User: The starting design is an antibody Fv against the DUF3791 domain-containing protein from Faecalicoccus pleomorphus. How does it sit?

Target: MKPMDEITFIVLCIQRLALYLEISQEEVYTRFNAKKIIENFILPCFSVLKTQSWLIVQNELVALMQN

Starting design: VH: QITLKESGPTLVKPTQTLTLTCTFSGFSSSADLGIVSWIRQPPGKALEWLASINVLDTKKNNPSLKSRLTVTKDTSKNQVVLTMTNMDPVDTATYYCARVDIRNEYTRAFKVWGQGTLVTVSS VL: DIQMTQSPSSLSTSVGDRVTITCRASQGISNALAWYQQKPGKAPKLLIYAASNLQSGVASRFSGSGSGTDFTFTISSLQPEDVATYFCQQSYSTPRTFGQGTKLEIK

This is the structural model for those sequences.
Amino acid sequence: MKPMDEITFIVLCIQRLALYLEISQEEVYTRFNAKKIIENFILPCFSVLKTQSWLIVQNELVALMQN
Amino acid sequence: QITLKESGPTLVKPTQTLTLTCTFSGFSSSADLGIVSWIRQPPGKALEWLASINVLDTKKNNPSLKSRLTVTKDTSKNQVVLTMTNMDPVDTATYYCARVDIRNEYTRAFKVWGQGTLVTVSS
Amino acid sequence: DIQMTQSPSSLSTSVGDRVTITCRASQGISNALAWYQQKPGKAPKLLIYAASNLQSGVASRFSGSGSGTDFTFTISSLQPEDVATYFCQQSYSTPRTFGQGTKLEIK
Repeated sequence: MKPMDEITFIVLCIQRLALYLEISQEEVYTRFNAKKIIENFILPCFSVLKTQSWLIVQNELVALMQN
Repeated sequence: QITLKESGPTLVKPTQTLTLTCTFSGFSSSADLGIVSWIRQPPGKALEWLASINVLDTKKNNPSLKSRLTVTKDTSKNQVVLTMTNMDPVDTATYYCARVDIRNEYTRAFKVWGQGTLVTVSS
Repeated sequence: DIQMTQSPSSLSTSVGDRVTITCRASQGISNALAWYQQKPGKAPKLLIYAASNLQSGVASRFSGSGSGTDFTFTISSLQPEDVATYFCQQSYSTPRTFGQGTKLEIK
């Protein structure tokens, strides 16, 4: 068993969102920082998020970046 | 099922500014917008991609049209708006809005299109 | 900008015939190519994405192949309802660019 660790999950989120939104990974990271998404959402909710489909995770992250 | 419809004037005089609205419906969440593009087709000619906007207000435009294009969105009204300045008779075309299908593919194919609106630029 | 060149510009053939249309990109675009059908007065309809993947709800007589710069679109057995203009689109980079189209008619 090699469960995905938090850092790997964050990197995958950034990579996949960059593809989805047609923006750079740097821009995704900047938007994550502006809304404190890593520390206030991804890390606290990691155990649940890692079990969700990417579509669910994607929709939540996009909603957070919009607010 | 997501649908798109273009609206706006069908006749514009040279030098005037064109404003077209793409109204969309069938969203289950704001993320469903993805990327919306404006594309035009002069009569009998090839399609030309104009501009795009994503759910986060990231905008891209066709560099051949440079500062003539502004794209904005208002998700509370389910609208994406194209503004194109200094219209000329060569800009006569059918204007479409279209949504990219970007699930887990590396390609950005336009799966959902509006019906299109013909804009004629004439004195 | 990546230019897309289609061949032929028009084609007239018989029901049941195999139809082949080609599209060439001015530089490598991997498999980032789509094919569309457009009937007069209508918006384009997506047929093929990622060079070879058939869009849901599209008849199996349509297919695509190729990668890099050279791409082929095929209708295995032409039907009367396939009278339309067909064109390719690269989605590798912005601006997205389209081929000039191939007008397909039945003799």

Advisor: All structures and binding outcomes here are computed, not measured. Numbering runs sequentially along each chain.

Heavy-chain K60 and R108 and light-chain R96 form salt bridges with E22, in a target loop. Heavy-chain A31 and I102 meet target Y20, while heavy-chain N54 hydrogen-bonds to the backbone of target L21. Heavy-chain V55 and L56 rest against the target helix bearing V62, M65 and Q66.

User: What does the swap heavy-chain D32E do?

Advisor: This variant outperforms the start in silico and becomes the template, the design that further swaps build on. In CDR-H1, D32 has no stable partner, whereas E32 hydrogen-bonds to target N59 and, through its backbone, to target Y20. Glutamate's extra methylene probably supplies the reach. Heavy-chain S30 loses its hydrogen bond to target Q66.

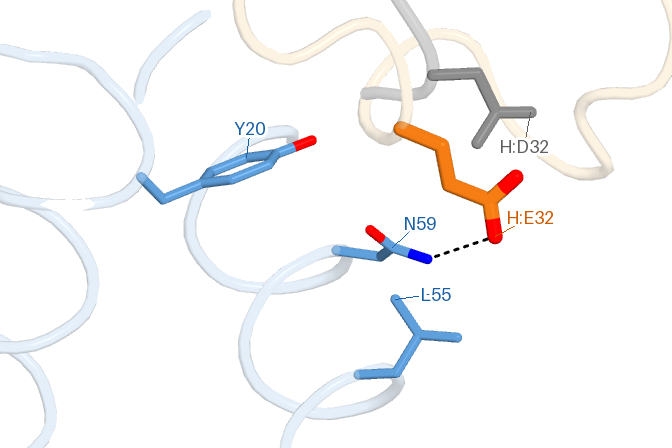
Heavy-chain D32E, with the old side chain gray, the new one orange, and target Y20, L55 and N59 blue. Only one of the repeated predictions is pictured each time, with dashes for its possible hydrogen bonds; the text counts only contacts that most of the models share.

User: What about heavy-chain A31Y with E32T?

Advisor: The predicted effect is negative, so the template stays. Both positions lose their backbone hydrogen bonds to target Y20 and now only graze target N59. Tyrosine may be too bulky where alanine fits against target N59 and V62, or threonine too short.

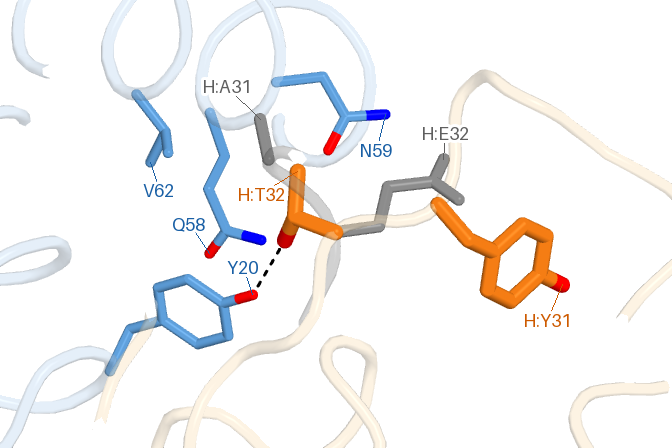
Heavy-chain A31Y and E32T near target Y20, Q58, N59 and V62, with the old binder overlaid on the new pose.

User: And heavy-chain G34W with R103S?

Advisor: The pair outperforms the template in silico, and both swaps carry forward. W34 gives up glycine's backbone hydrogen bond to target Y20 and just brushes target L21. Position 103 has no lasting contact before or after. Nearby, heavy-chain L33 settles against target Y20 and L21, and heavy-chain S30 bonds to target Q66, while heavy-chain A31 loses its contacts. CDR-H1 seems to rearrange, but neither swap can be credited alone.

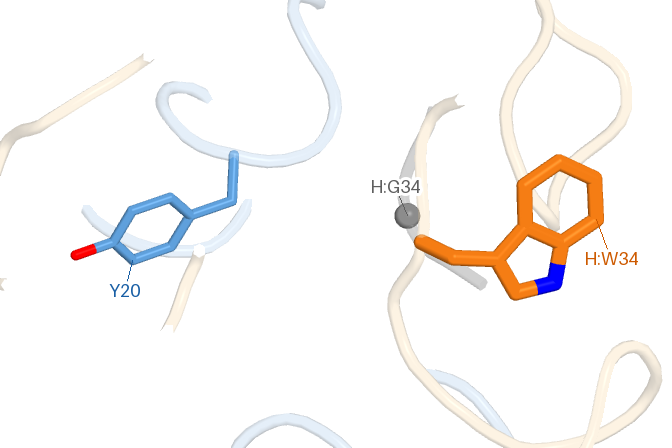
Heavy-chain G34W beside target Y20.

User: How does heavy-chain T58R fare?

Advisor: It underperforms badly in silico and is dropped. T58, in CDR-H2, lies against target I23, but the variant has no reliable modelled placement. A long, positive side chain may fit poorly so near target R31.

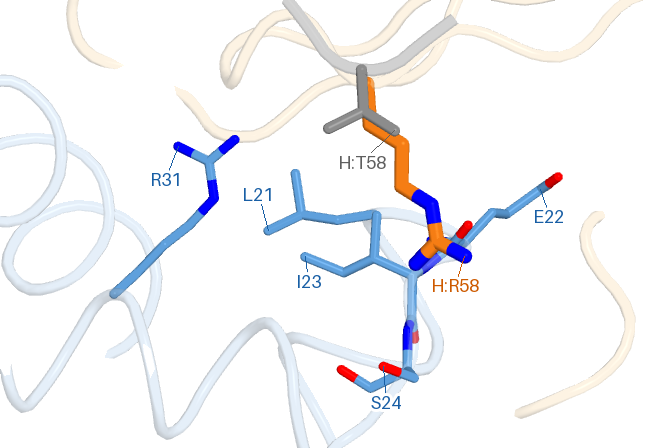
Heavy-chain T58R overlaid on the earlier pose, near target L21, E22, I23, S24 and R31.

User: What happens with heavy-chain E32D and I35R?

Advisor: The predicted effect is strongly negative, and neither is kept. In the template, E32 leans on target N59 and I35 on target E22. The variant cannot be placed with confidence, so shortened reach at 32 and crowding at 35 are only possible explanations.

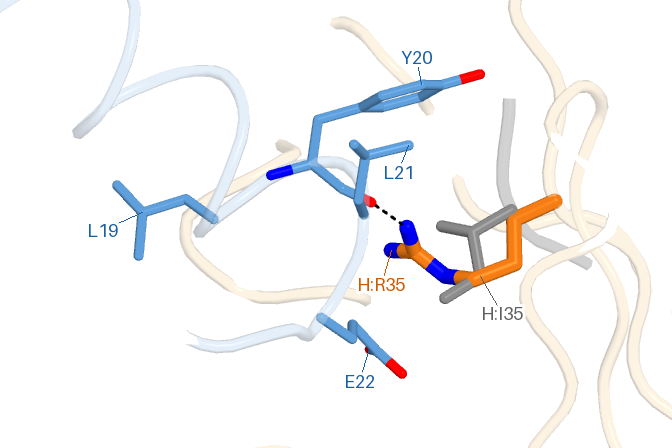
Heavy-chain I35R near target L19, Y20, L21 and E22.

User: And heavy-chain T58Y with R108H?

Advisor: This variant underperforms by a wide margin in silico, leaving the template unchanged. T58 touches target I23 and R108 touches target E22, but their replacements yield no dependable pose. Tyrosine adds bulk, and histidine largely removes a positive charge beside an acidic residue. Either could be responsible.

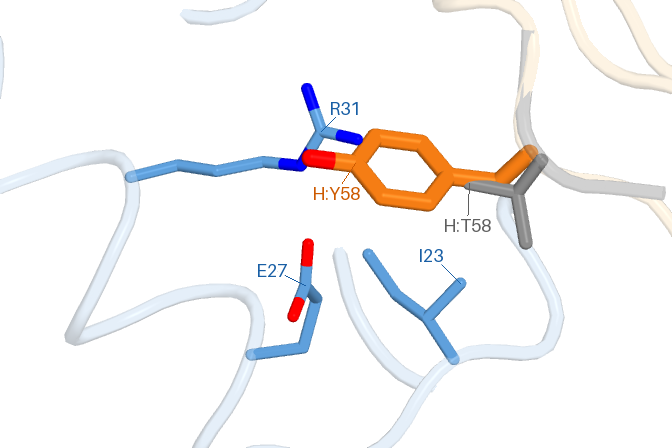
Heavy-chain T58Y overlaid on the earlier pose, near target I23, E27 and R31.

User: What about heavy-chain L33W with light-chain R96Y?

Advisor: The predicted effect is large and negative, so both are discarded. L33 nestles among target Y20, L21 and V62, and R96 forms a salt bridge with target E22. The new arrangement is uncertain, but tryptophan may overfill leucine's space, and neutral tyrosine cannot make that salt bridge.

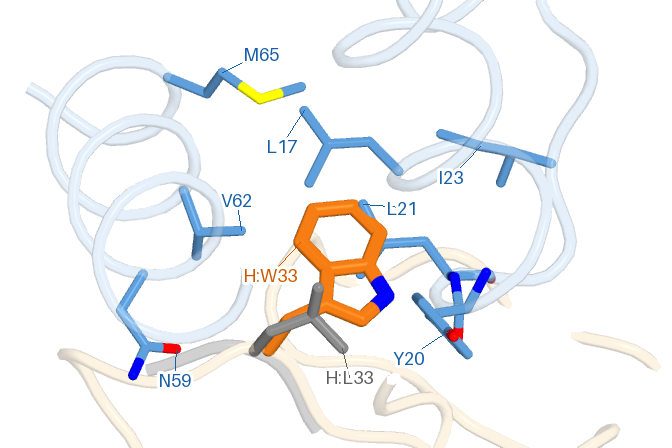
Heavy-chain L33W overlaid on the earlier pose, among target residues including Y20, L21, N59 and V62.

User: What does heavy-chain V100P do?

Advisor: It outperforms the template in silico and is carried forward. V100 only skims target E22, and proline has no steady contact. A backbone hydrogen bond to target Q66 appears at heavy-chain V55 and disappears at heavy-chain S30. These contacts do not explain the gain, though proline might stiffen the base of CDR-H3 in a useful shape.

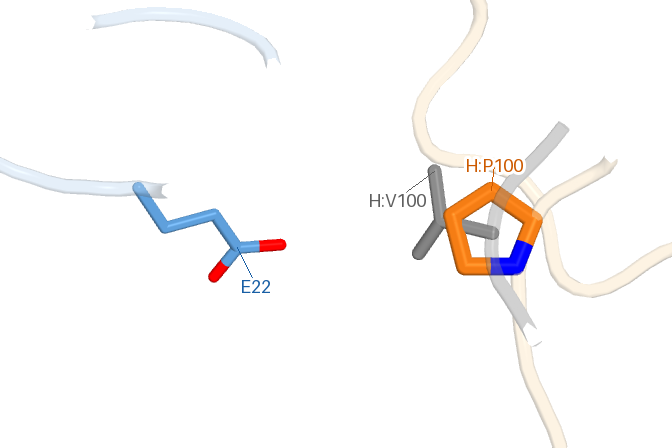
Heavy-chain V100P near target E22.

User: How about heavy-chain I35R with N54T?

Advisor: The predicted effect is negative, and the template stands. Position 35 trades contact with target E22 for packing and hydrogen bonds with target Y20. T54 still touches target L21 but lacks asparagine's hydrogen bond to its backbone. New hydrogen bonds evidently do not guarantee a better design.

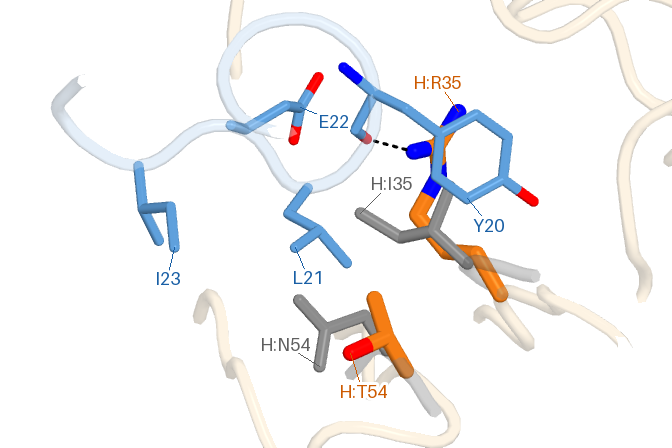
Heavy-chain I35R and N54T with target Y20, L21, E22 and I23.

User: And heavy-chain N54T alone?

Advisor: It also underperforms in silico, so N54 stays. Again the bond to the target L21 backbone disappears, and in both variants heavy-chain L56 leaves target R31. Asparagine's amide probably reaches a backbone that threonine's hydroxyl cannot. This swap could account for the previous result, leaving the effect of I35R unresolved.

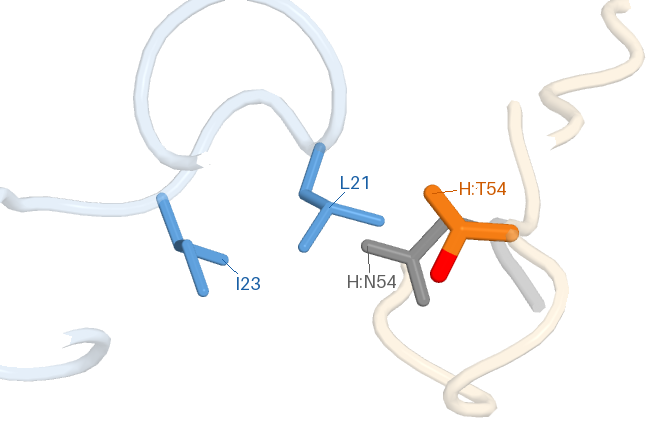
Heavy-chain N54T beside target L21 and I23.

User: What does heavy-chain N104G change?

Advisor: The predicted effect is about neutral, and the swap is not adopted. N104 has only glancing contact with target Y20, while glycine makes a backbone hydrogen bond to it. Added loop flexibility may offset that bond.

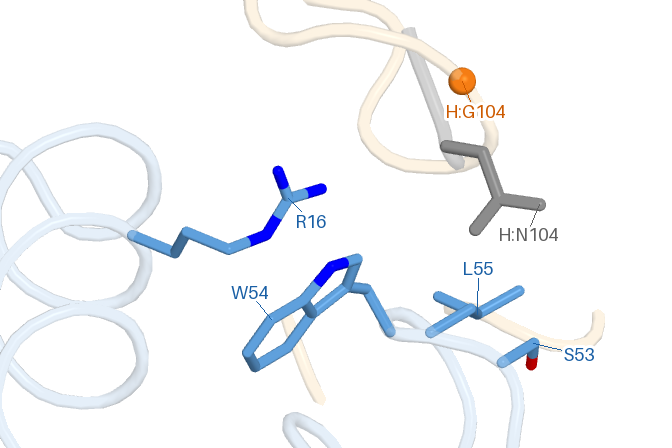
Heavy-chain N104G near target R16, S53, W54 and L55.

User: And heavy-chain Y106N?

Advisor: It roughly matches the template in silico, so Y106 remains. Tyrosine lies against target R16 and L19 and bonds through its backbone to target Y20, whereas asparagine holds no stable contact. Those interactions appear dispensable in this template.

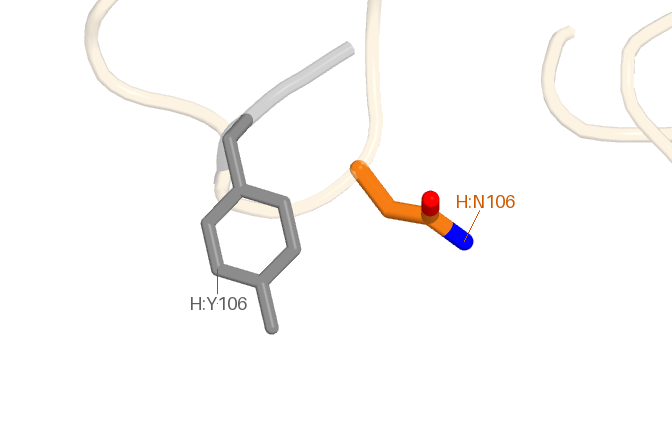
Heavy-chain Y106N, with the old binder overlaid on the new pose and no target residue close enough to draw.

User: What about heavy-chain W34G with E105Y?

Advisor: The predicted effect is positive, and this variant becomes the template. E105 scarcely reaches target Y20, but Y105 packs against target L19, Y20 and Q58 and hydrogen-bonds to target W54 and Q58. A ring tipped with a hydroxyl plausibly suits this partly hydrophobic, partly polar patch.

Restoring G34 exchanges a faint touch on target L21 for a backbone hydrogen bond to target Y20, and heavy-chain A31 and E32 regain theirs too. Both loops gain contacts, so the credit belongs to the pair.

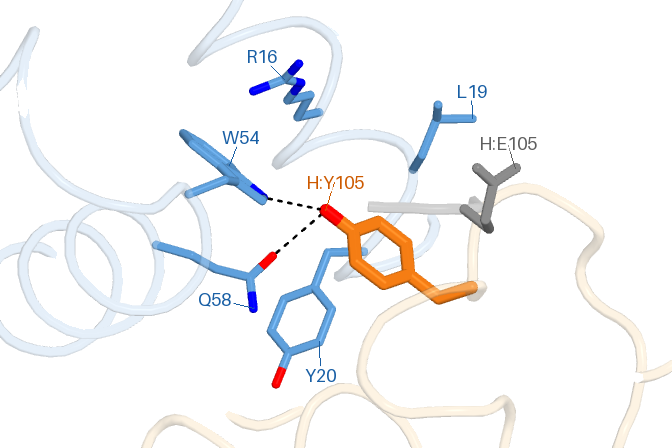
Heavy-chain E105Y with target R16, L19, Y20, W54 and Q58, the old binder overlaid on the new pose.

User: How does heavy-chain E32V fare?

Advisor: It underperforms sharply in silico, so E32 stays. Valine keeps the backbone bond to target Y20 but loses the hydrogen bond to target N59. Heavy-chain L56 and I102 also lose their packing against target Q66 and Y20, respectively. This position seems to need both length and polarity.

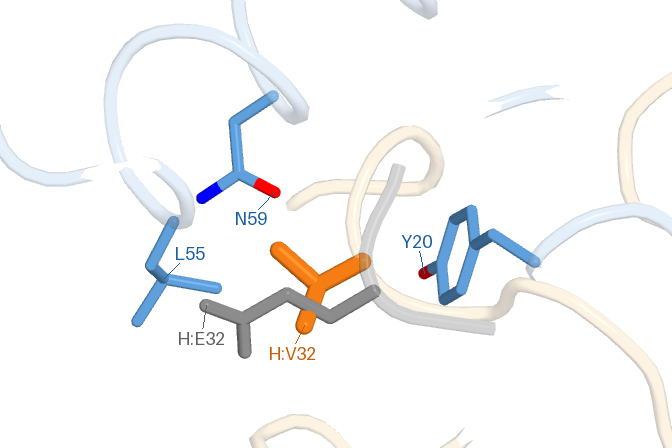
Heavy-chain E32V near target Y20, L55 and N59.

User: And heavy-chain T58D with R108G?

Advisor: The predicted effect is strongly negative, and neither carries forward. D58 keeps the contact with target I23 and adds a salt bridge to target R31, but G108 loses arginine's contact with target E22. Heavy-chain E32 also loses its bonds to target Y20 and N59. Removing arginine may outweigh the new bridge, although aspartate could itself be harmful.

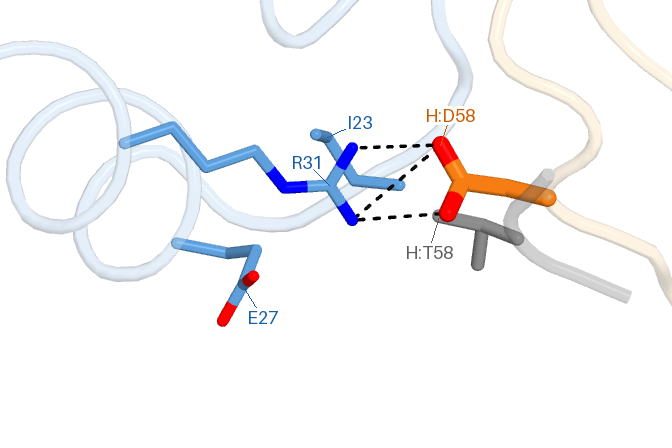
Heavy-chain T58D near target I23, E27 and R31.

User: What do heavy-chain E32D and I35R do on the current template?

Advisor: The pair again underperforms heavily in silico and is set aside. Here E32 bonds to target Y20 and N59, and I35 rests on target E22, while the variant has no trustworthy pose. The intervening swaps do not rescue this combination, perhaps because aspartate still falls short of target N59.

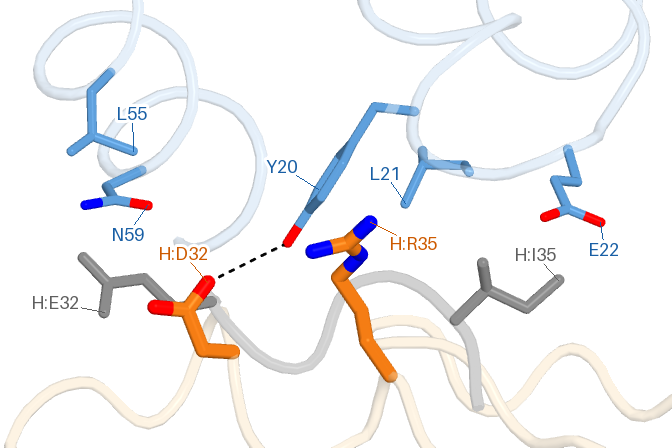
Heavy-chain E32D and I35R with target Y20, L21, E22, L55 and N59.

User: Which design is best overall?

Advisor: The template carrying heavy-chain D32E, V100P, R103S and E105Y far outperforms the start in silico, and its interface is predicted with confidence.

Its sequence: VH: QITLKESGPTLVKPTQTLTLTCTFSGFSSSAELGIVSWIRQPPGKALEWLASINVLDTKKNNPSLKSRLTVTKDTSKNQVVLTMTNMDPVDTATYYCARPDISNYYTRAFKVWGQGTLVTVSS VL: DIQMTQSPSSLSTSVGDRVTITCRASQGISNALAWYQQKPGKAPKLLIYAASNLQSGVASRFSGSGSGTDFTFTISSLQPEDVATYFCQQSYSTPRTFGQGTKLEIK

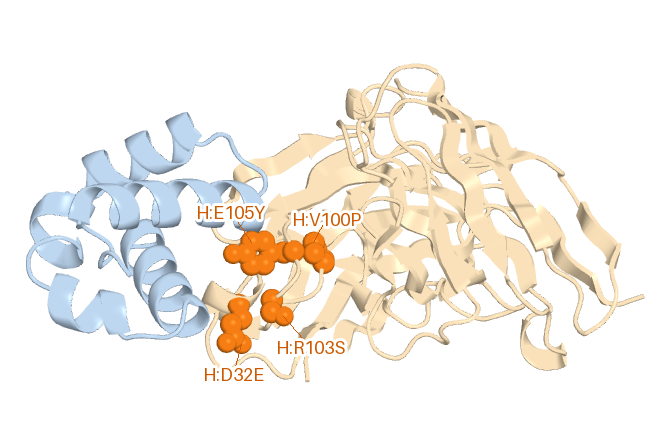
The whole final complex, with the target pale blue, the binder pale orange and side chains that differ from the start as orange spheres.

User: What does this target want from a binder?

Advisor: The predictions favor surrounding the target stretch from L19 to I23. On the heavy chain, single swaps support a long, polar glutamate at 32 for target N59, an asparagine amide at 54 for the target L21 backbone, compact threonine at 58 against target I23, and proline at 100.

Paired swaps suggest small heavy-chain residues at 31 and 34, whose backbones meet target Y20, and tyrosine at heavy-chain 105 for the patch around target W54 and Q58. They also point to keeping positive heavy-chain R108 and light-chain R96 beside target E22. Hydrophobic heavy-chain V55 and L56 cover the helix around target V62 and M65, though no swap tests them.

The predictions disfavor shortening heavy-chain E32, threonine at heavy-chain 54 and arginine at heavy-chain 58. Large aromatics at heavy-chain 31, 33 or 58 and arginine at heavy-chain 35 also look risky, although each appears only alongside another swap.